# Variants of a nanobody against a pyrin domain-containing protein

The target was a pyrin domain-containing protein from Cyprinoidei, possibly a single domain of it.

Target sequence: MGIFSLILLVNSLKELLEAELKEFQWHLQKDHECISKSDMEKQNRVKTVDKIMACFRPEEAVKITVDILRKMNQNNLAEQLENKHKKGNV

Starting nanobody (both chains numbered sequentially): EVQLVESGGGVVQPGGSLRLSCAASGFTLNDYLMAWYRQAAGIERELIASIYGDITTLYVDSVKGRFTISRDNSENTMYLQMNSLRAEDTGLYYCARNEEYSDYFDYWGQGTLVTVSS

A model of the two together, with the target as the first chain:
Amino acid sequence: MGIFSLILLVNSLKELLEAELKEFQWHLQKDHECISKSDMEKQNRVKTVDKIMACFRPEEAVKITVDILRKMNQNNLAEQLENKHKKGNV
Amino acid sequence: EVQLVESGGGVVQPGGSLRLSCAASGFTLNDYLMAWYRQAAGIERELIASIYGDITTLYVDSVKGRFTISRDNSENTMYLQMNSLRAEDTGLYYCARNEEYSDYFDYWGQGTLVTVSS
């Protein structure tokens, strides 16, 4: 289960444009104390995943990602991610 | 062209150790989610370990604490350190690269055989 969640997280972040990644990172550090503003400064997708996985269990990381994507109005991507996650858990 | 070549398999007694290598060419290993799969006779391949980025590693419960996935970016090579081997670890071990934007792995090695027997 955990490895599938990691695959989903990695692929979802690859779908974001650079500007969208910055917005994602802003929400991430804003919403979660484990992730600081300095943790996200000038970070790429790989480092973003590393920090998320250092702070959260894989299943929690996917849920957090879904929530942020919805805040960003990335509703199609959020729904796709949520549906894939539910299939992998069922 | 993308290639993955596994090596390091062999015959070992229960409780022993082996280190598998996966040499990658045609792409930068660190840019992709990479995994080890294993396949016992008559069973579908099972995902056992994955690595992404600098520090993100995950394992299935049956190998957690015994196996360690790692990589050497200067050699573009992924490793699987297998300790405390058991008979049920016997099988053909594959490394694989996750396909971009997909739940699937698109490139696989040929496999390296691990036999754990007394």

All structures and effects on binding were predicted by computation rather than measured.

Trial 1. Editing aspartate 54 to glutamate, leucine 58 to alanine and aspartate 103 to proline in the nanobody was predicted to be harmful. Neither this variant nor the start could be placed reliably on the target, so no contacts explained the result. The start remained the working design.

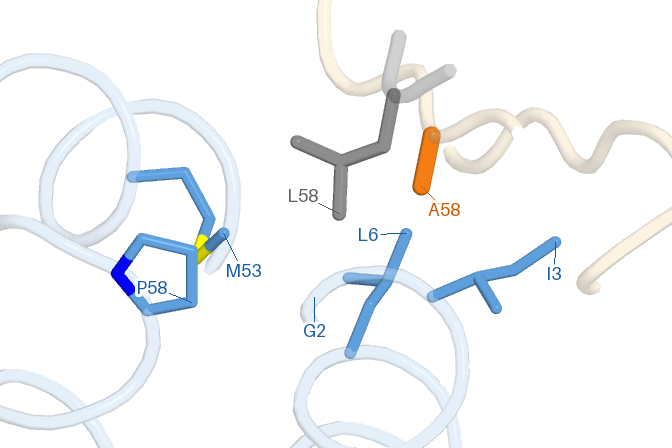
Leucine 58 to alanine near target Ile3, Leu6 and Met53, with the old side chain gray, the new one orange and target residues blue. Only one of the repeated predictions is pictured each time, with dashes for its possible hydrogen bonds; the text goes by what most predictions agree on, which may be fewer bonds.

Trial 2. A variant combining isoleucine 55 to arginine, threonine 56 to leucine and serine 102 to glycine scored below the working design. Its position on the target was also uncertain, and the effects of the edits could not be separated.

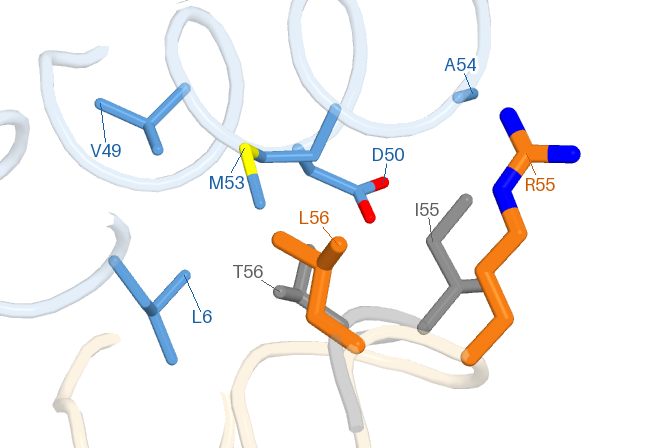
Threonine 56 to leucine and isoleucine 55 to arginine, with target Leu6, Asp50 and Met53.

Trial 3. With aspartate 103 to proline alone, computed binding went down. Proline removed a charge and restricted the backbone of the CDR3 loop, but without a dependable complex the cause remained unknown.

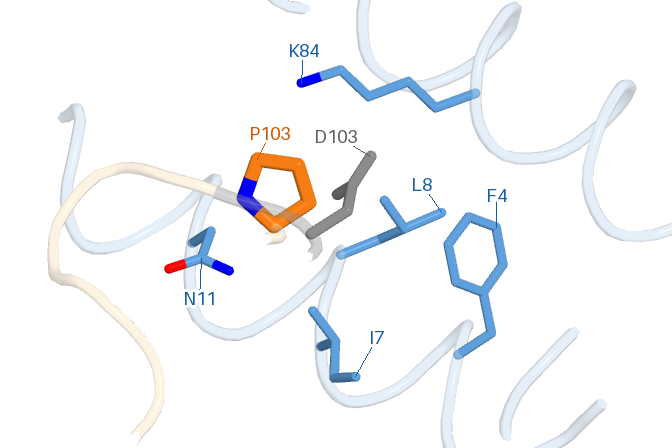
Aspartate 103 to proline, with target Ile7, Asn11 and Lys84.

Trial 4. The modelled interaction got weaker with threonine 56 to aspartate, tyrosine 59 to phenylalanine and serine 102 to leucine. Again no clear binding mode emerged to interpret, and the starting sequence was retained.

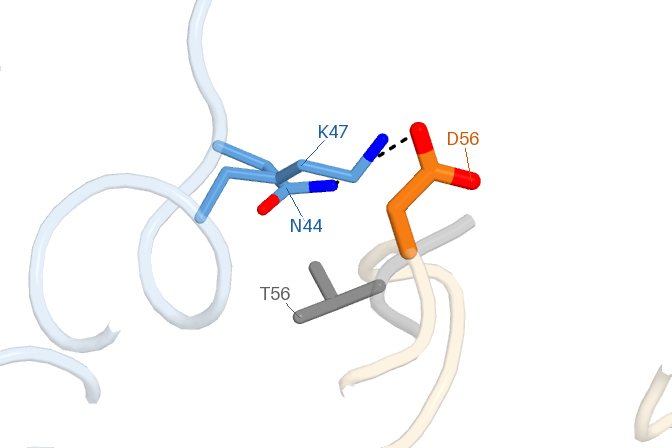
Threonine 56 to aspartate near target Asn44 and Lys47, with the old nanobody overlaid on the new pose.

Trial 5. Asparagine 30 to serine, aspartate 54 to glutamate and asparagine 98 to leucine were together predicted to be helpful. The nanobody now took a defined position. Its Ser30 in CDR1 grazed target Val46, Glu54 in CDR2 formed a backbone hydrogen bond with target Asp50, and Leu98 in CDR3 rested against target Ile7. Replacing a polar amide with leucine plausibly suited that hydrophobic surface, although no edit was tested alone. All three entered the working design.

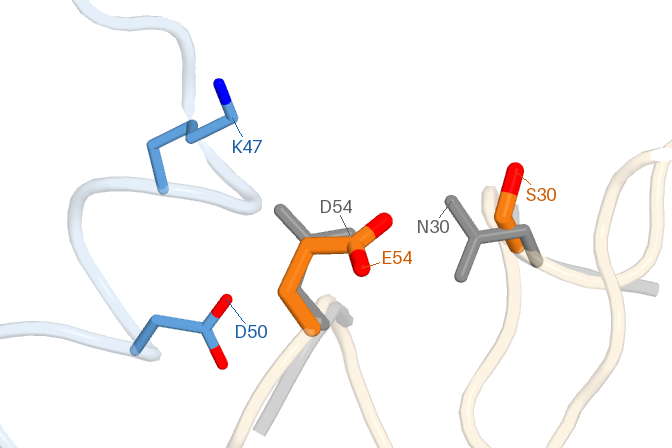
Aspartate 54 to glutamate and asparagine 30 to serine, with target Lys47 and Asp50.

Trial 6. Changing phenylalanine 105 to asparagine lowered computed binding. The ring had lain against target Ile7, whereas asparagine found no stable partner. Other contacts rearranged: nanobody Tyr101 moved from target Lys14 to Leu8 and Lys84, and nanobody Glu54 gained a salt bridge to target Lys47. These gains apparently did not offset the lost hydrophobic packing, and Phe105 was kept.

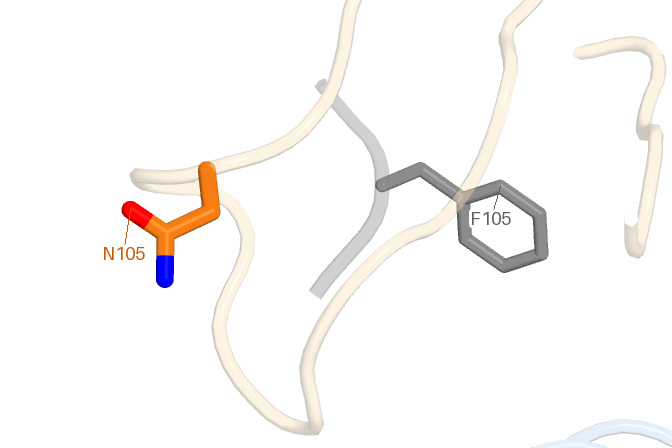
Phenylalanine 105 to asparagine, with the old nanobody overlaid on the new pose and no target residue near enough to draw.

Trial 7. With leucine 58 to asparagine, the nanobody was predicted to bind more weakly. Its Leu58 had nestled among target Gly2, Ile3, Leu6, Met53 and Pro58, and the variant no longer had a reliable placement. A polar amide was probably a poor match for this nonpolar patch.

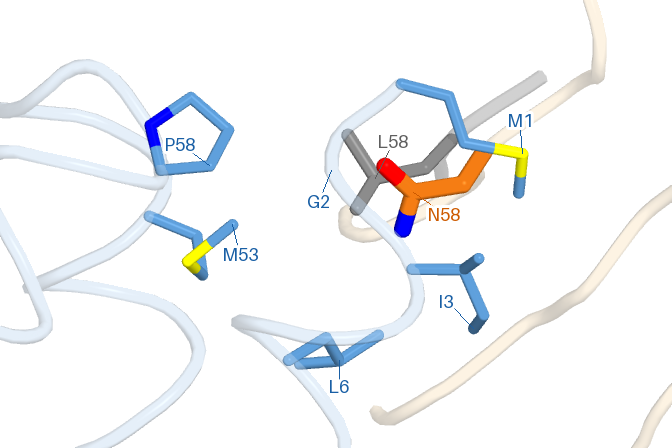
Leucine 58 to asparagine, with target Gly2, Ile3, Leu6, Met53 and Pro58.

Trial 8. Leucine 58 to alanine scored below the working design and also left the complex poorly defined. Alanine was nonpolar but presumably too short to fill the same patch, suggesting that size mattered as well as hydrophobicity. The nanobody retained Leu58.

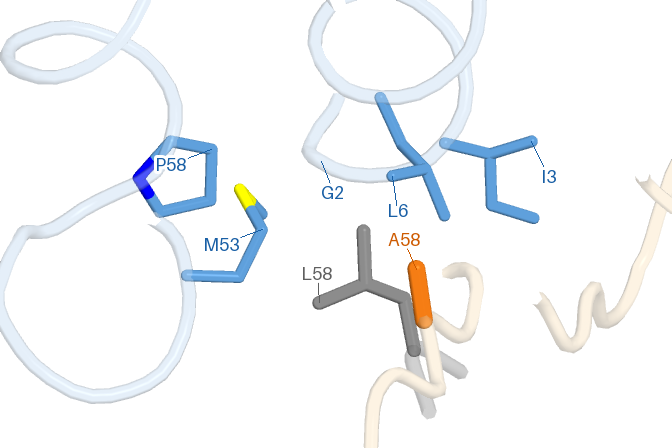
Leucine 58 to alanine, with target Ile3, Leu6 and Met53.

Trial 9. Isoleucine 55 to histidine made the modelled interaction stronger. Both residues formed a backbone hydrogen bond with target Asp50, and isoleucine had also leaned against that residue. A polar ring may have been a better neighbour for the carboxylate, but no new contact accounted for the gain. His55 was carried forward.

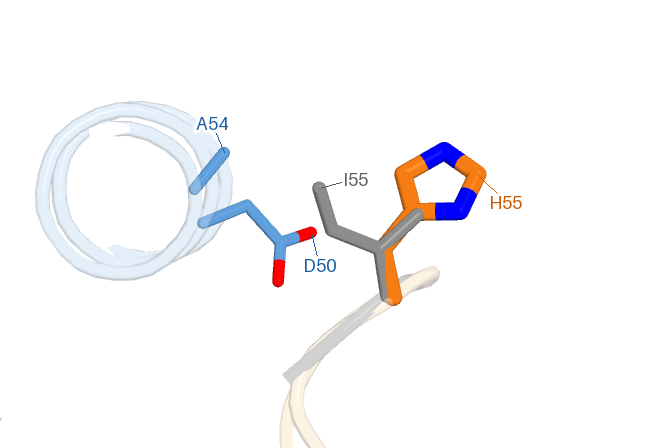
Isoleucine 55 to histidine, with target Asp50 and Ala54.

Trial 10. Phenylalanine 105 to proline was predicted to be very harmful. The edit removed the ring that had covered target Ile7, and the nanobody could no longer be positioned with confidence. As with asparagine, lost hydrophobic bulk was a likely cause, and proline may also have distorted the loop.

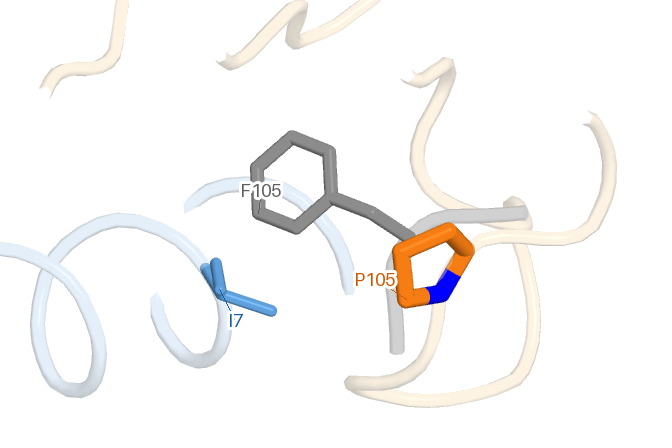
Phenylalanine 105 to proline, with target Ile7.

Trial 11. After tyrosine 52 to valine, histidine 55 to phenylalanine and leucine 58 to isoleucine, computed binding went down sharply. Nanobody Tyr52 had contacted target Val10, Val46 and Val49, His55 had bonded to target Asp50, and Leu58 had occupied the patch around target Leu6. The variant had no trustworthy pose. Valine may have been too small to replace the ring, although either other edit could have contributed.

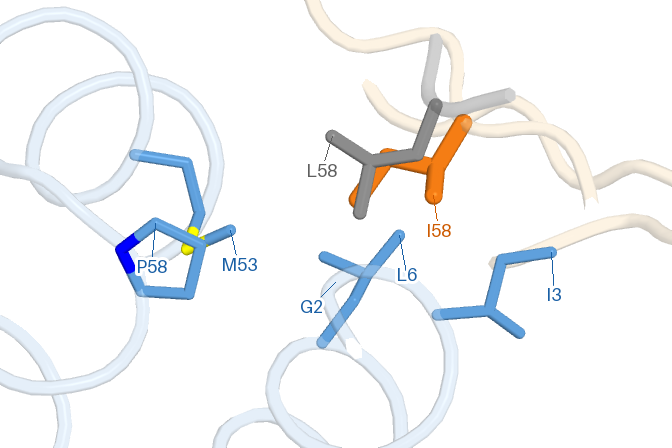
Leucine 58 to isoleucine, with target Ile3, Leu6 and Met53.

Trial 12. With glutamate 99 to glycine, the nanobody was predicted to bind more tightly. Glutamate had made no consistent contact, glycine only brushed target Lys14, and nanobody Tyr101 lost its packing against target Glu15. The contacts thus explained little, though shedding an unused charge or freeing the CDR3 backbone may have helped. Gly99 joined the working design.

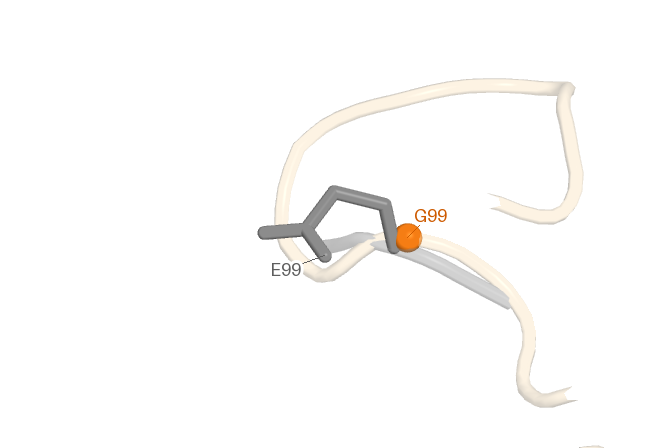
Glutamate 99 to glycine, with no target residue close enough to show.

Trial 13. Glutamate 54 to glycine, histidine 55 to glycine and threonine 56 to leucine together scored far below the working design. Nanobody Gly54 kept the backbone hydrogen bond to target Asp50 and removed a nearby like charge, but Gly55 lost its bond. Leucine preserved threonine's packing against target Leu6 and Met53 while giving up both backbone and side-chain hydrogen bonding to Asp50. Nanobody Leu58 also parted from target Met53 and Pro58. The damaged polar network probably outweighed any relief from repulsion.

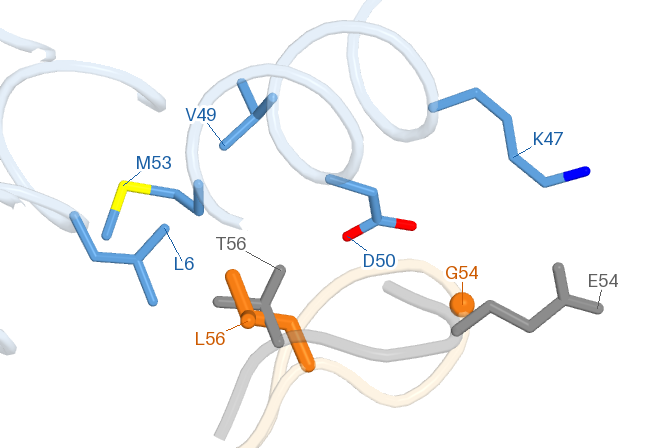
Threonine 56 to leucine and glutamate 54 to glycine, with target Leu6, Asp50 and Met53.

Trial 14. Glycine 53 to tyrosine weakened the modelled interaction. Glycine had only skimmed target Val46 and Asp50, whereas tyrosine pressed against both and against Lys47. However, nanobody Glu54 lost its backbone bond to target Asp50, and nanobody Ser50 and Leu58 lost contact with target Ile3 and Met53, respectively. The ring seemed to gain its contacts by displacing the rest of CDR2, and it was not retained.

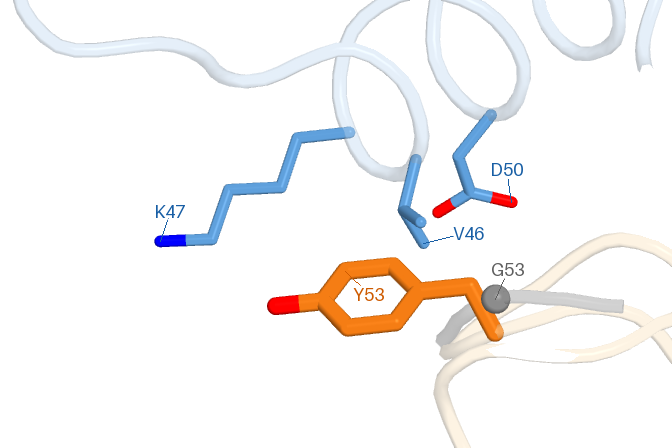
Glycine 53 to tyrosine, with target Val46, Lys47 and Asp50.

Trial 15. A variant with serine 50 to arginine, tyrosine 52 to phenylalanine and aspartate 103 to tyrosine was predicted to bind much more weakly. Nanobody Ser50 had sat against target Ile3 and Tyr52 against the target's valines, while Asp103 had formed a hydrogen bond to target Asn11 and a salt bridge to target Lys84. No reliable complex remained. A long, charged arginine beside Ile3 was one plausible cause, but it was not isolated.

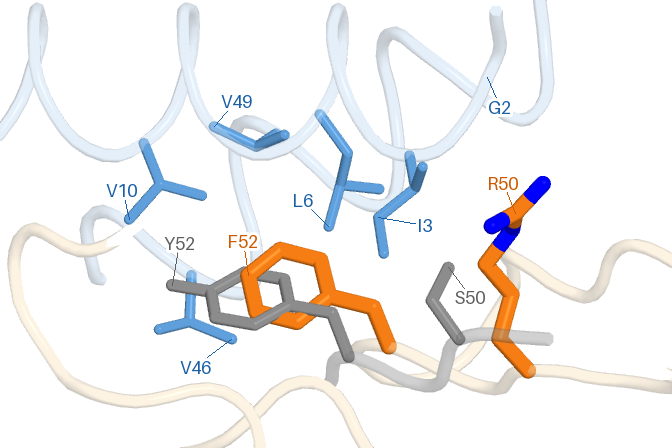
Tyrosine 52 to phenylalanine and serine 50 to arginine, with target Ile3, Val10, Val46 and Val49.

Trial 16. Histidine 55 to arginine, threonine 56 to isoleucine and glutamate 100 to aspartate sent computed binding steeply down. Nanobody Asp100 formed a salt bridge with target Lys14 in place of a backbone hydrogen bond, and Ile56 lay against target Leu6, Val49, Asp50 and Met53. Yet neither Arg55 nor Ile56 hydrogen-bonded to target Asp50, and nanobody Leu58 again left target Met53 and Pro58. The resemblance to trial 13 suggested that extra packing could not replace the bonds to Asp50.

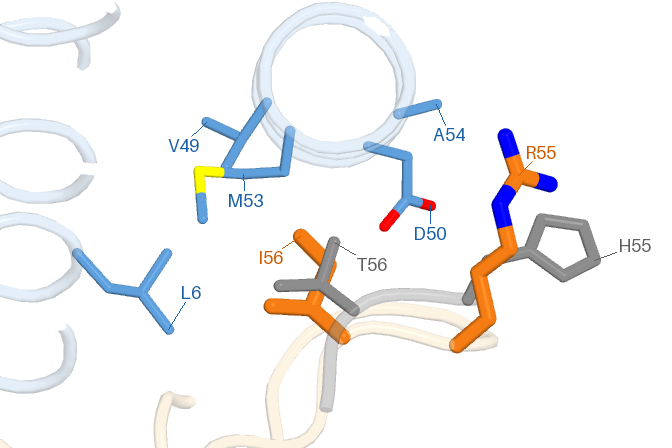
Threonine 56 to isoleucine and histidine 55 to arginine, with target Leu6, Asp50 and Met53.

Trial 17. Aspartate 103 to proline raised computed binding and was kept. The salt bridge to target Lys84 disappeared, and proline formed a backbone hydrogen bond with target Asn11. Nanobody Ser102 switched its backbone bond from Asn11 to target Lys14, which nanobody Gly99 now bonded as well. Nanobody Leu98 reached target Val10, although Leu58 lost target Met53. Proline may have held CDR3 in a shape that fitted the helix. The same edit had been predicted to be harmful in trial 3, so its value evidently depended on the edits adopted since.

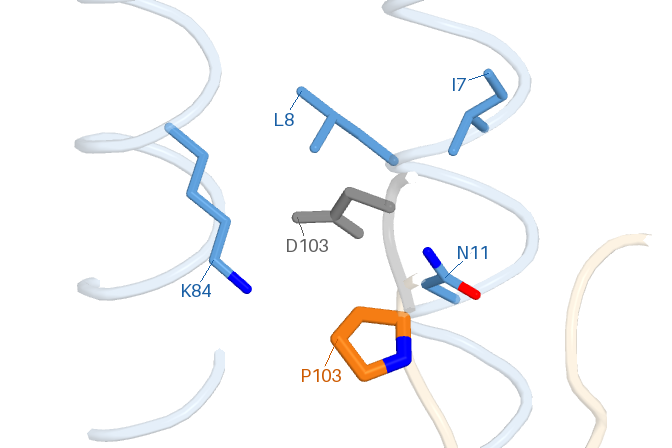
Aspartate 103 to proline, with target Ile7, Leu8, Asn11 and Lys84.

The best design came from trial 17 and carried Ser30, Glu54, His55, Leu98, Gly99 and Pro103. It scored far above the start, and its interface was predicted with moderate confidence.

Final sequence: EVQLVESGGGVVQPGGSLRLSCAASGFTLSDYLMAWYRQAAGIERELIASIYGEHTTLYVDSVKGRFTISRDNSENTMYLQMNSLRAEDTGLYYCARLGEYSPYFDYWGQGTLVTVSS

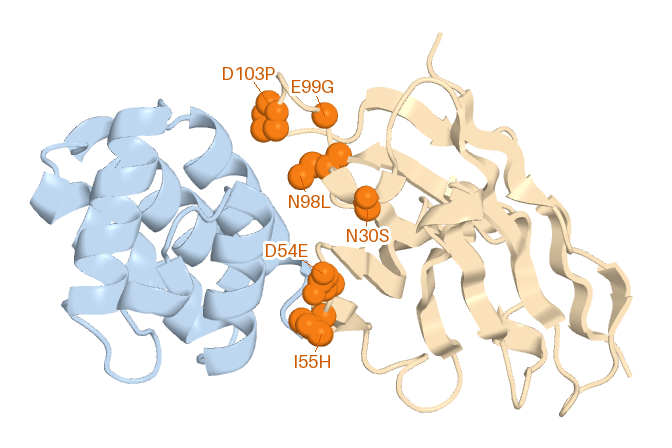
The whole final complex, with the target pale blue, the nanobody pale orange and side chains that differ from the start as orange spheres.

The predictions favored hydrophobic side chains over the nonpolar faces of the target's helices. Nanobody Leu58 covered target Gly2, Ile3 and Leu6, and Phe105 covered target Ile7. Single edits supported keeping both large and nonpolar. Nanobody Leu33, Leu47, Tyr52 and Leu98 extended this surface from target Ile3 to Val10, Val46 and Val49, although their individual contributions were not established.

The predictions also favored hydrogen bonds, mostly involving the backbone, around this core. Nanobody Glu54, His55 and Thr56 engaged target Asp50, with threonine supplying both a hydroxyl and nonpolar packing. In CDR3, Gly99, Ser102 and Pro103 engaged target Lys14 and Asn11, though proline was favored only in the later background. The models disfavored small or polar replacements at nanobody positions 58 and 105 and a bulky ring at 53. Less certainly, because these appeared only alongside other edits, they also disfavored arginine at 50 and any tested replacement of Tyr52 or Thr56.